# Nanobody mutants against the molybdopterin synthase catalytic subunit

The nanobody covered a mixed surface on the catalytic subunit of molybdopterin synthase from Alphaproteobacteria, where two helices lay beside a stretch of strands and loops. This patch offered aromatic and aliphatic side chains for packing, several charges, and exposed backbone for hydrogen bonding. All structures and binding changes here were computed by a predictive model, and none was measured.

Target sequence: MLRRLEGDGDVGALASFIGLCRSENGRLAALELEHYPGMAERQIEAICQKALERFGAGRIVVRHRYGLMRPGETIVLVAATSSHRRAAFQSVDFIMDFLKTDAPFWKREHPADGTPGPWVEARAGDDADRARWQDKGMNS

Starting nanobody: QLQLVESGGGLVQAGGSLRLSCTASGSIGQAGWFRQGPGKEREFVAVITQWKGLTYYVDSVKGRFTISRDNAKNTLYLQMNSLKSEDTAVYYCAAKSSANGGAQYWGKGTRVTVSS

Folding the sequences together gives this model.
């Protein structure tokens, strides 16, 4: 995947983010992401198009898993190419912030002790990431 | 921290209707309703996106329940029609914060009891 992105002769930068399932110091046996078929794909396509328009990215690849995932497994890959590194990073950041906020993936935990876990609750420190995108809207 | 407050629960006869509301203390991204029946796990009911208002429902409520939102009021609604005894549950408002990195927030729930 990354090698295909690098093969484009007018690419000056490639940025990627890989989100992994964490064990939380052995507390989690698995993370479960519920999805809604068709809805996620449409949303992901739309936000990728928005990033291309806003930042001038060349190519964007998004792979997002759903269902049951064990610690160490990949949850999401976002990669973007651009002529310049800033646009590539901005595209990845923008897409990831959108996926966390509006993509139809709801998390629940499966603790190592076999007890079904609660749906994930917000943590302190999660609150700052979206503020940088709030005033730009999604429809320009 | 985002706060979510549900209202509109209560006792209703089978075949009846209720409208649930959820008011958020700030801007919300994707939001939805989940429910937990007696002795059961919390289950998904309906979700609606912030962008373009796309909706998705669990099969058991399709055609009977309608989710909607008013972004200007930071409010989420669930119109529940043709209620059945199996719809008896505590209904939880859930939202991802658009200001807070997509963190998942949950209300305390509102009880819906459907009598036969």

Numbering runs sequentially along each chain and follows no antibody scheme. Mutations always refer to the binder, and each mutant was made from the running best and compared with it.

## G102R

Binder G102 only grazed target K100 and T101. With arginine in its place, predicted affinity was about the same, and the starting design remained the running best. The nanobody adopted a different pose, in which the arginine formed salt bridges with target E24 and E109 but sat near the like charge of target R27. The new pairings apparently brought no net benefit.

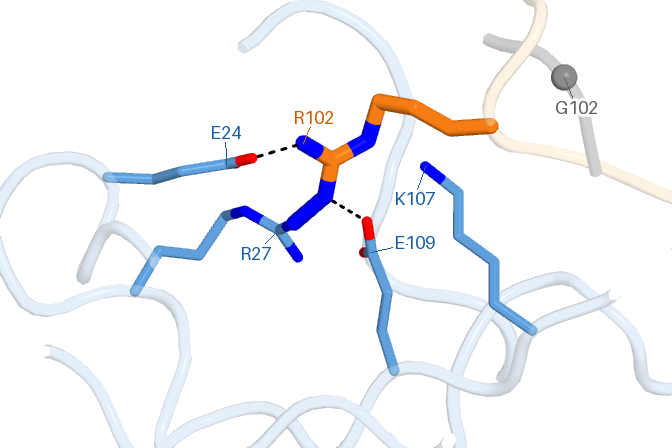
G102R near target E24, R27 and E109, with the old binder laid onto the new pose, the old side chain gray, the new one orange and target residues blue. These views use one predicted model apiece and draw its polar contacts as dashes; some don't hold up in repeat predictions, and the text doesn't count them.

## A103Y

The small methyl group of binder A103 rested against target A122. Replacing it with tyrosine lowered predicted affinity, and the mutation was dropped. The mutant could not be placed reliably on the target. One possibility is that a ring was too bulky where the chains ran so close together.

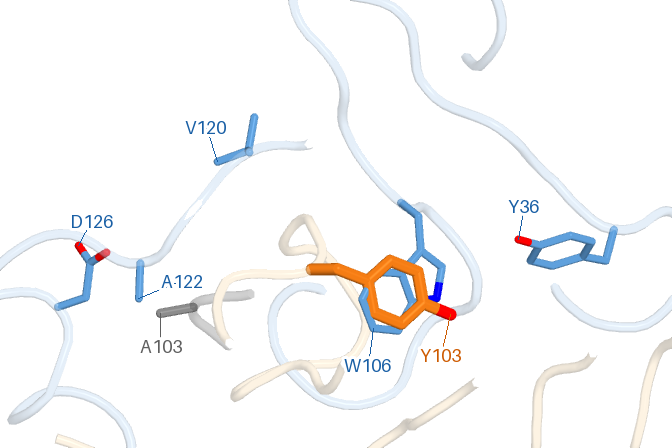
A103Y laid onto the earlier pose, near target W106, V120 and A122.

## Q30M+Y56I+K96I

Binder Q30 hydrogen-bonded with target T101, D102 and W106, while binder Y56 lay against target Y36, P37 and M39. Binder K96 touched target T101 and W106 and bonded to the backbone of target A103 and F105.

Predicted affinity fell for the triple mutant, which was set aside. No dependable pose emerged. Methionine and isoleucine cannot reproduce those side-chain hydrogen bonds, which may have mattered, but no single mutation could be blamed.

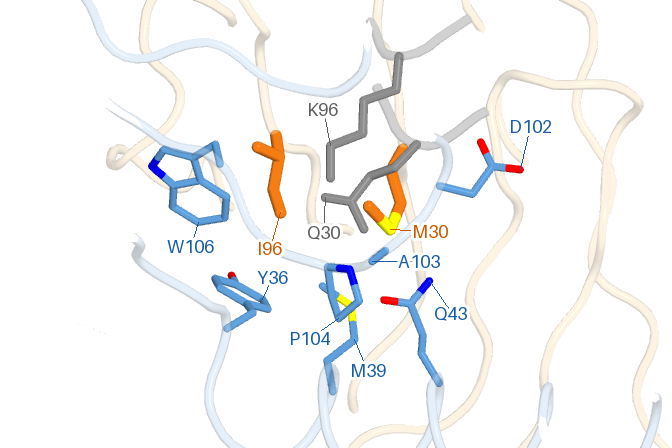
Q30M and K96I with target D102, A103, P104 and W106.

## T49I+Q50K+Y105I

Binder T49 lightly brushed target M39, Q43 and D102, and the backbone of binder Q50 bonded to that same aspartate. Binder Y105 touched target A122 and hydrogen-bonded to target D127.

Together these mutations were expected to reduce affinity, so they were not kept. The binding geometry was too uncertain to show why. Losing the tyrosine's hydroxyl and ring was one plausible cost, although either of the other mutations could have contributed.

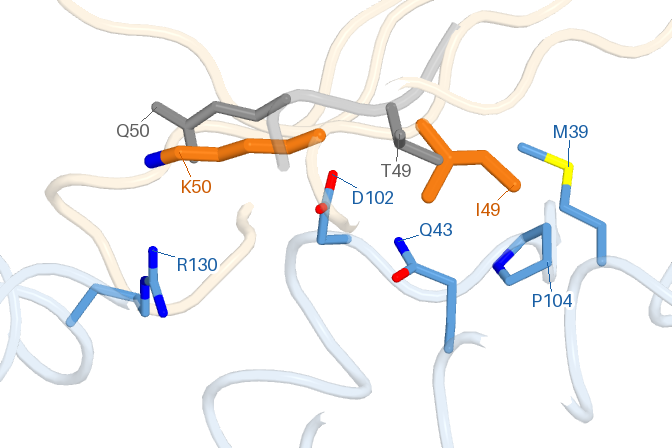
T49I and Q50K laid onto the earlier pose, near target M39, Q43 and D102.

## Q30F+T49P+W51I

Besides making its hydrogen bonds, binder Q30 lay against target D102 and P104. Binder T49 made only marginal contact, and binder W51 touched target A46 while its backbone bonded to target D102. Predicted affinity rose, and this mutant became the running best.

Binder F30 nestled among target Y36, M39, D102, P104 and W106 and retained its backbone bonds to target T101 and D102. The proline met target M39 and Q43, and the isoleucine preserved the backbone bond to target D102. Some contacts with target W119 and V120 were lost elsewhere. A phenyl ring plausibly suited the largely hydrophobic hollow around it, but Q30F was never tested alone.

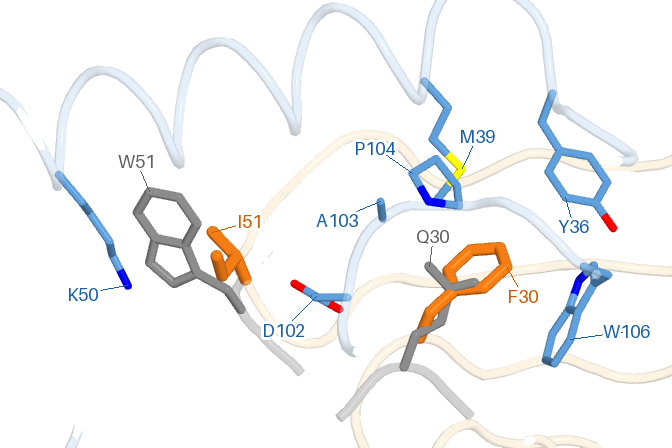
Q30F and W51I with target Y36, M39, K50, D102, P104 and W106.

## A103Y, repeated

In the running best, binder A103 contacted target E121 and A122. This time tyrosine made predicted affinity much lower, and it was again rejected. As before, there was no reliable pose to inspect. A loss on two backgrounds supported the inference that this position had little room for a large side chain.

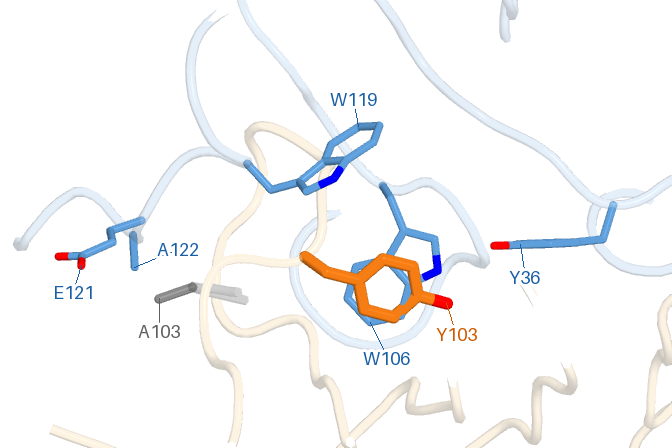
A103Y laid onto the earlier pose, near target W106, W119, E121 and A122.

## P49W+Y56R+G101E

Binder P49 sat against target M39 and Q43, and binder Y56 against target Y36 and P37. The backbone of binder G101 bonded to target D127.

Predicted affinity fell sharply, leaving the running best unchanged. The mutant had no trustworthy placement, so explanations remained tentative. Tryptophan may have crowded the target helix, arginine gave up an aromatic packing surface, and glutamate may have been repelled by target D127.

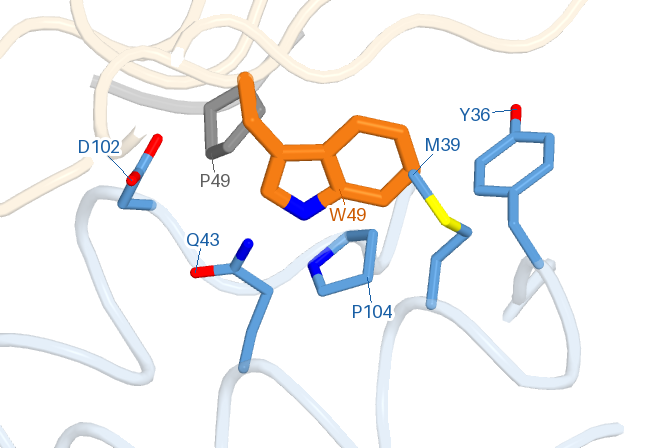
P49W with target Y36, M39, Q43 and D102.

## Y56F+A99D

Binder Y56 leaned on target Y36 and P37, whereas binder A99 scarcely reached target D127. The pair left predicted affinity essentially unchanged and was not carried forward. Phenylalanine contacted target Y36, P37 and M39, and the aspartate found no stable partner. This suggested that the ring at position 56 mattered more than its hydroxyl.

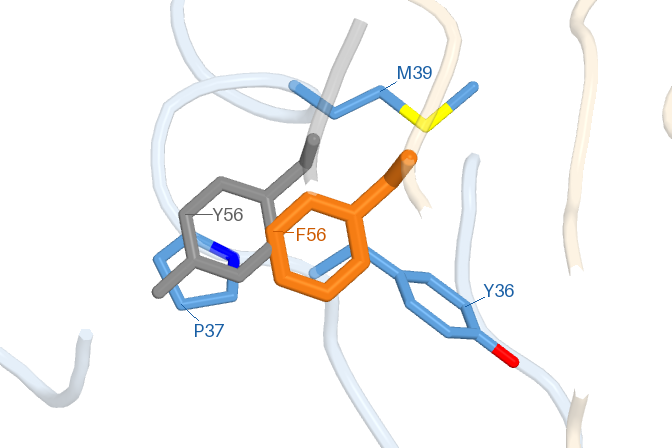
Y56F with target Y36, P37 and M39.

## P49T+L54D

Binder P49 contacted target M39 and Q43, and binder L54 lay along target R42. Restoring threonine at 49 and placing aspartate at 54 was expected to enhance affinity, and both mutations entered the running best.

The aspartate stayed against target R42 and added a salt bridge to it, while the threonine made only faint contact. Elsewhere, binder Q104 gained hydrogen bonds to the backbone of target V120 and A122, binder Y105 met target A122, and binder F30 lost touch with target M39. Charge pairing was a likely contributor, though its effect could not be separated from removal of the proline.

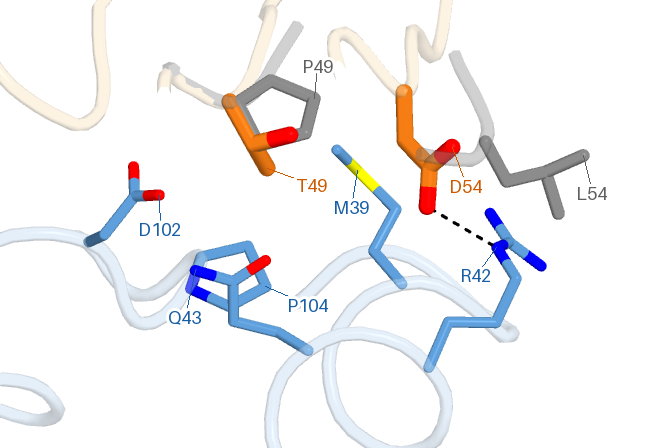
L54D and P49T with target M39, R42 and Q43.

## I51W

Binder I51 touched target Q43, I47 and D102, and its backbone bonded to the last of these. With the original tryptophan back, predicted affinity was higher, giving a new running best.

The indole spread across target A46, I47, K50 and F98, and the backbone bond persisted. Binder F30 also regained target M39, and binder D54 hydrogen-bonded to target Q43. The broad ring probably filled the space between the two helices better than isoleucine did on this background. W51I may therefore have been a passenger in the earlier triple mutant.

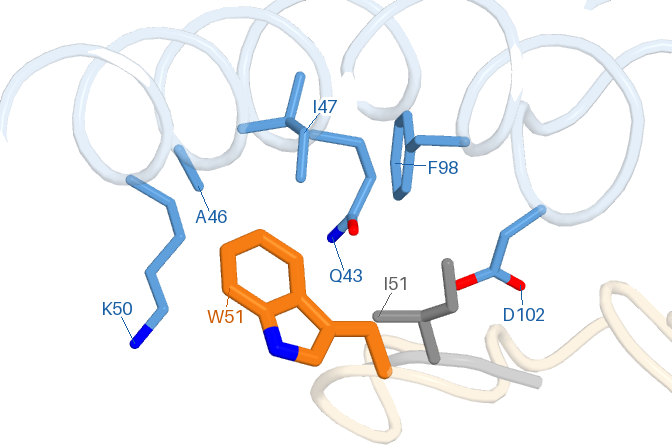
I51W with target A46, I47, K50, F98 and D102.

## N100P

Binder N100 now made only glancing contact with target D127, R130 and N139. Proline there was expected to reduce affinity and was discarded. It packed against target D97, D129 and R130, but binder D54 lost its bond to target Q43, and binder W106 lost its contacts with target V120 and E121. The rigid residue may have reshaped the loop at the expense of interactions farther away.

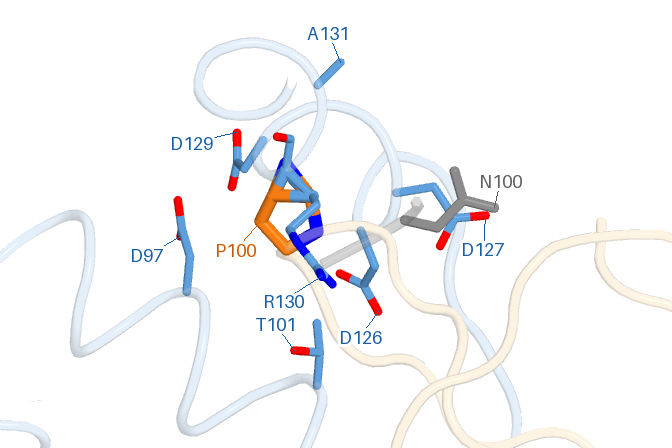
N100P near target D97, D127, D129 and R130, with the old binder laid onto the new pose.

## S98I

Binder S98 sat just within reach of target T101. Isoleucine raised predicted affinity, and this mutant took over as the running best. The new side chain was no more engaged with target T101 than serine had been, although binder K52 picked up a contact with target A46. The local contacts did not explain the gain.

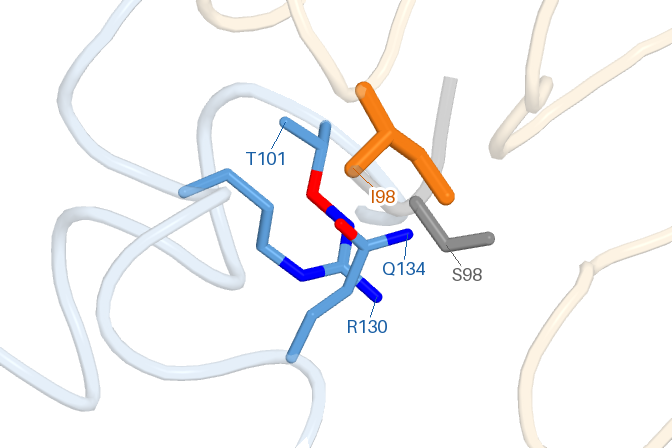
S98I with target T101, R130 and Q134.

## F30L+W51I+D54F

Binder F30 occupied the hollow lined by target Y36, M39, P104 and W106, and binder W51 covered target A46, I47, K50 and F98. Binder D54 touched target M39 and formed a salt bridge with target R42. Predicted affinity barely moved, and the running best was retained.

Leucine kept the backbone bonds and much of the packing, but no longer reached target Y36 or M39. Isoleucine still met target K50 and F98, phenylalanine lay against target R42 and Q43, and binder T49 gained a hydrogen bond to target Q43. These new contacts may have offset the lost salt bridge and the smaller side chains at 30 and 51.

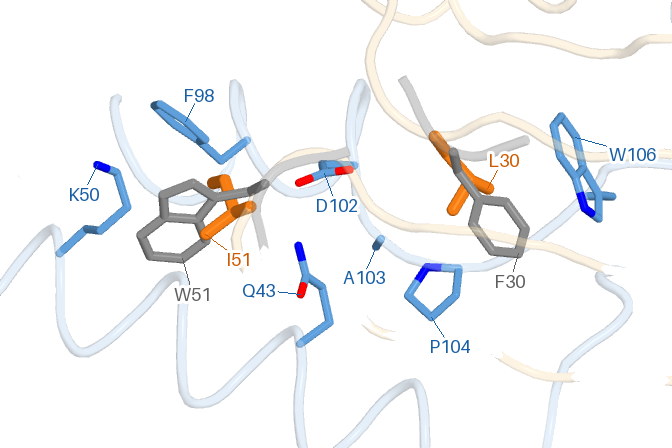
F30L and W51I with target K50, F98, D102, P104 and W106.

## G101R+G102Y

Binder G101 and G102 both skimmed target K100 and T101. Replacing them produced a large drop in predicted affinity, and the glycines were kept.

Both new side chains did make contacts: arginine touched target K100 and T101 and formed a salt bridge with target D97, while tyrosine rested on target K100. However, binder W51 lost target F98, and binder K52 lost target A46. The loop may have needed the backbone freedom of at least one glycine for the rest of the nanobody to seat well.

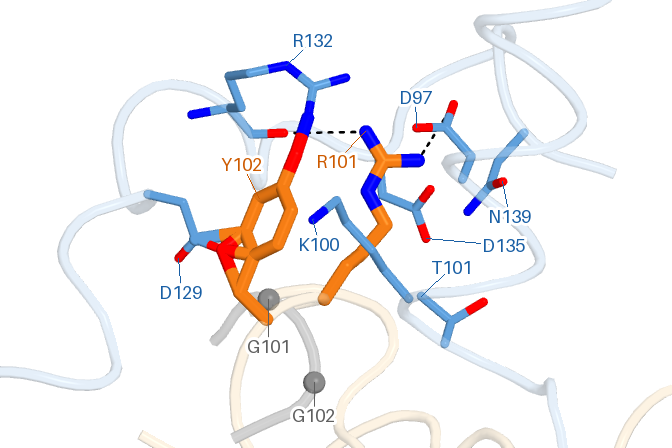
G101R and G102Y with target D97, K100 and T101.

## A99N

Binder A99 had no persistent contact with the target. Predicted affinity stayed about level with asparagine, which was not adopted. It too lacked a steady partner, as aspartate had earlier, so this position probably contributed little to the interface.

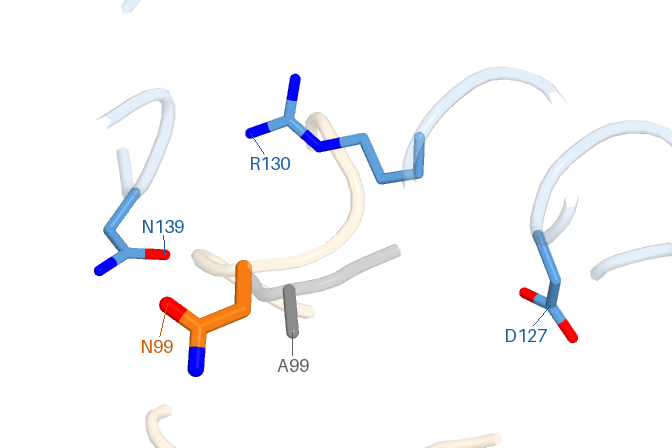
A99N with target D127, R130 and N139.

## Overall best design

The highest-ranked variant carried Q30F+L54D+S98I, with positions 49 and 51 back at their starting residues. Its predicted affinity was far higher than that of the starting nanobody, and its interface was modelled with confidence.

Final sequence: QLQLVESGGGLVQAGGSLRLSCTASGSIGFAGWFRQGPGKEREFVAVITQWKGDTYYVDSVKGRFTISRDNAKNTLYLQMNSLKSEDTAVYYCAAKSIANGGAQYWGKGTRVTVSS

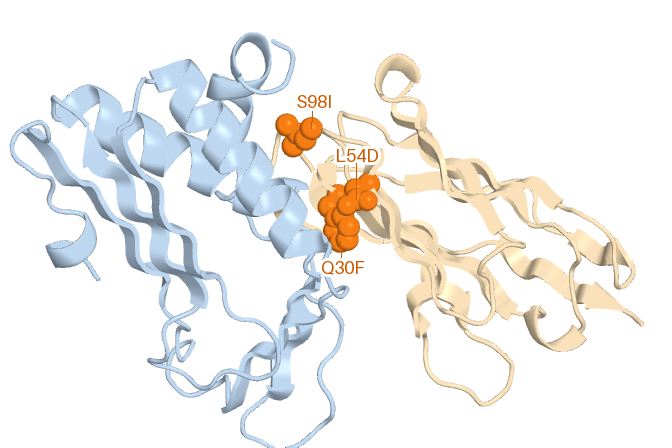
The whole final complex, with the target pale blue, the binder pale orange and the side chains that differ from the start as orange spheres.

## What this target wants from a binder

The predictions favored hydrophobic packing around backbone hydrogen bonds to target T101 and D102. In the best design, binder F30 sat among target Y36, M39, P104 and W106, binder W51 spanned the two helices, and binder D54 paired with target R42. Leucine, isoleucine and phenylalanine at those respective positions did about as well as a set, so the salt bridge appeared replaceable. Either tyrosine or phenylalanine suited binder position 56, and isoleucine was preferred to serine at 98 for unclear reasons.

The favored design also retained polar side chains that bonded to exposed target backbone: binder K96 to target A103 and F105, and binder Q104 to target K107 and V120. Beside them, binder Y105 lay against target A122. None of these three was mutated alone.

The predictions argued against bulk at binder position 103, proline at 100, and large residues replacing both glycines at 101 and 102. They favored keeping this part of the loop small and flexible, even when a substitution offered new local contacts.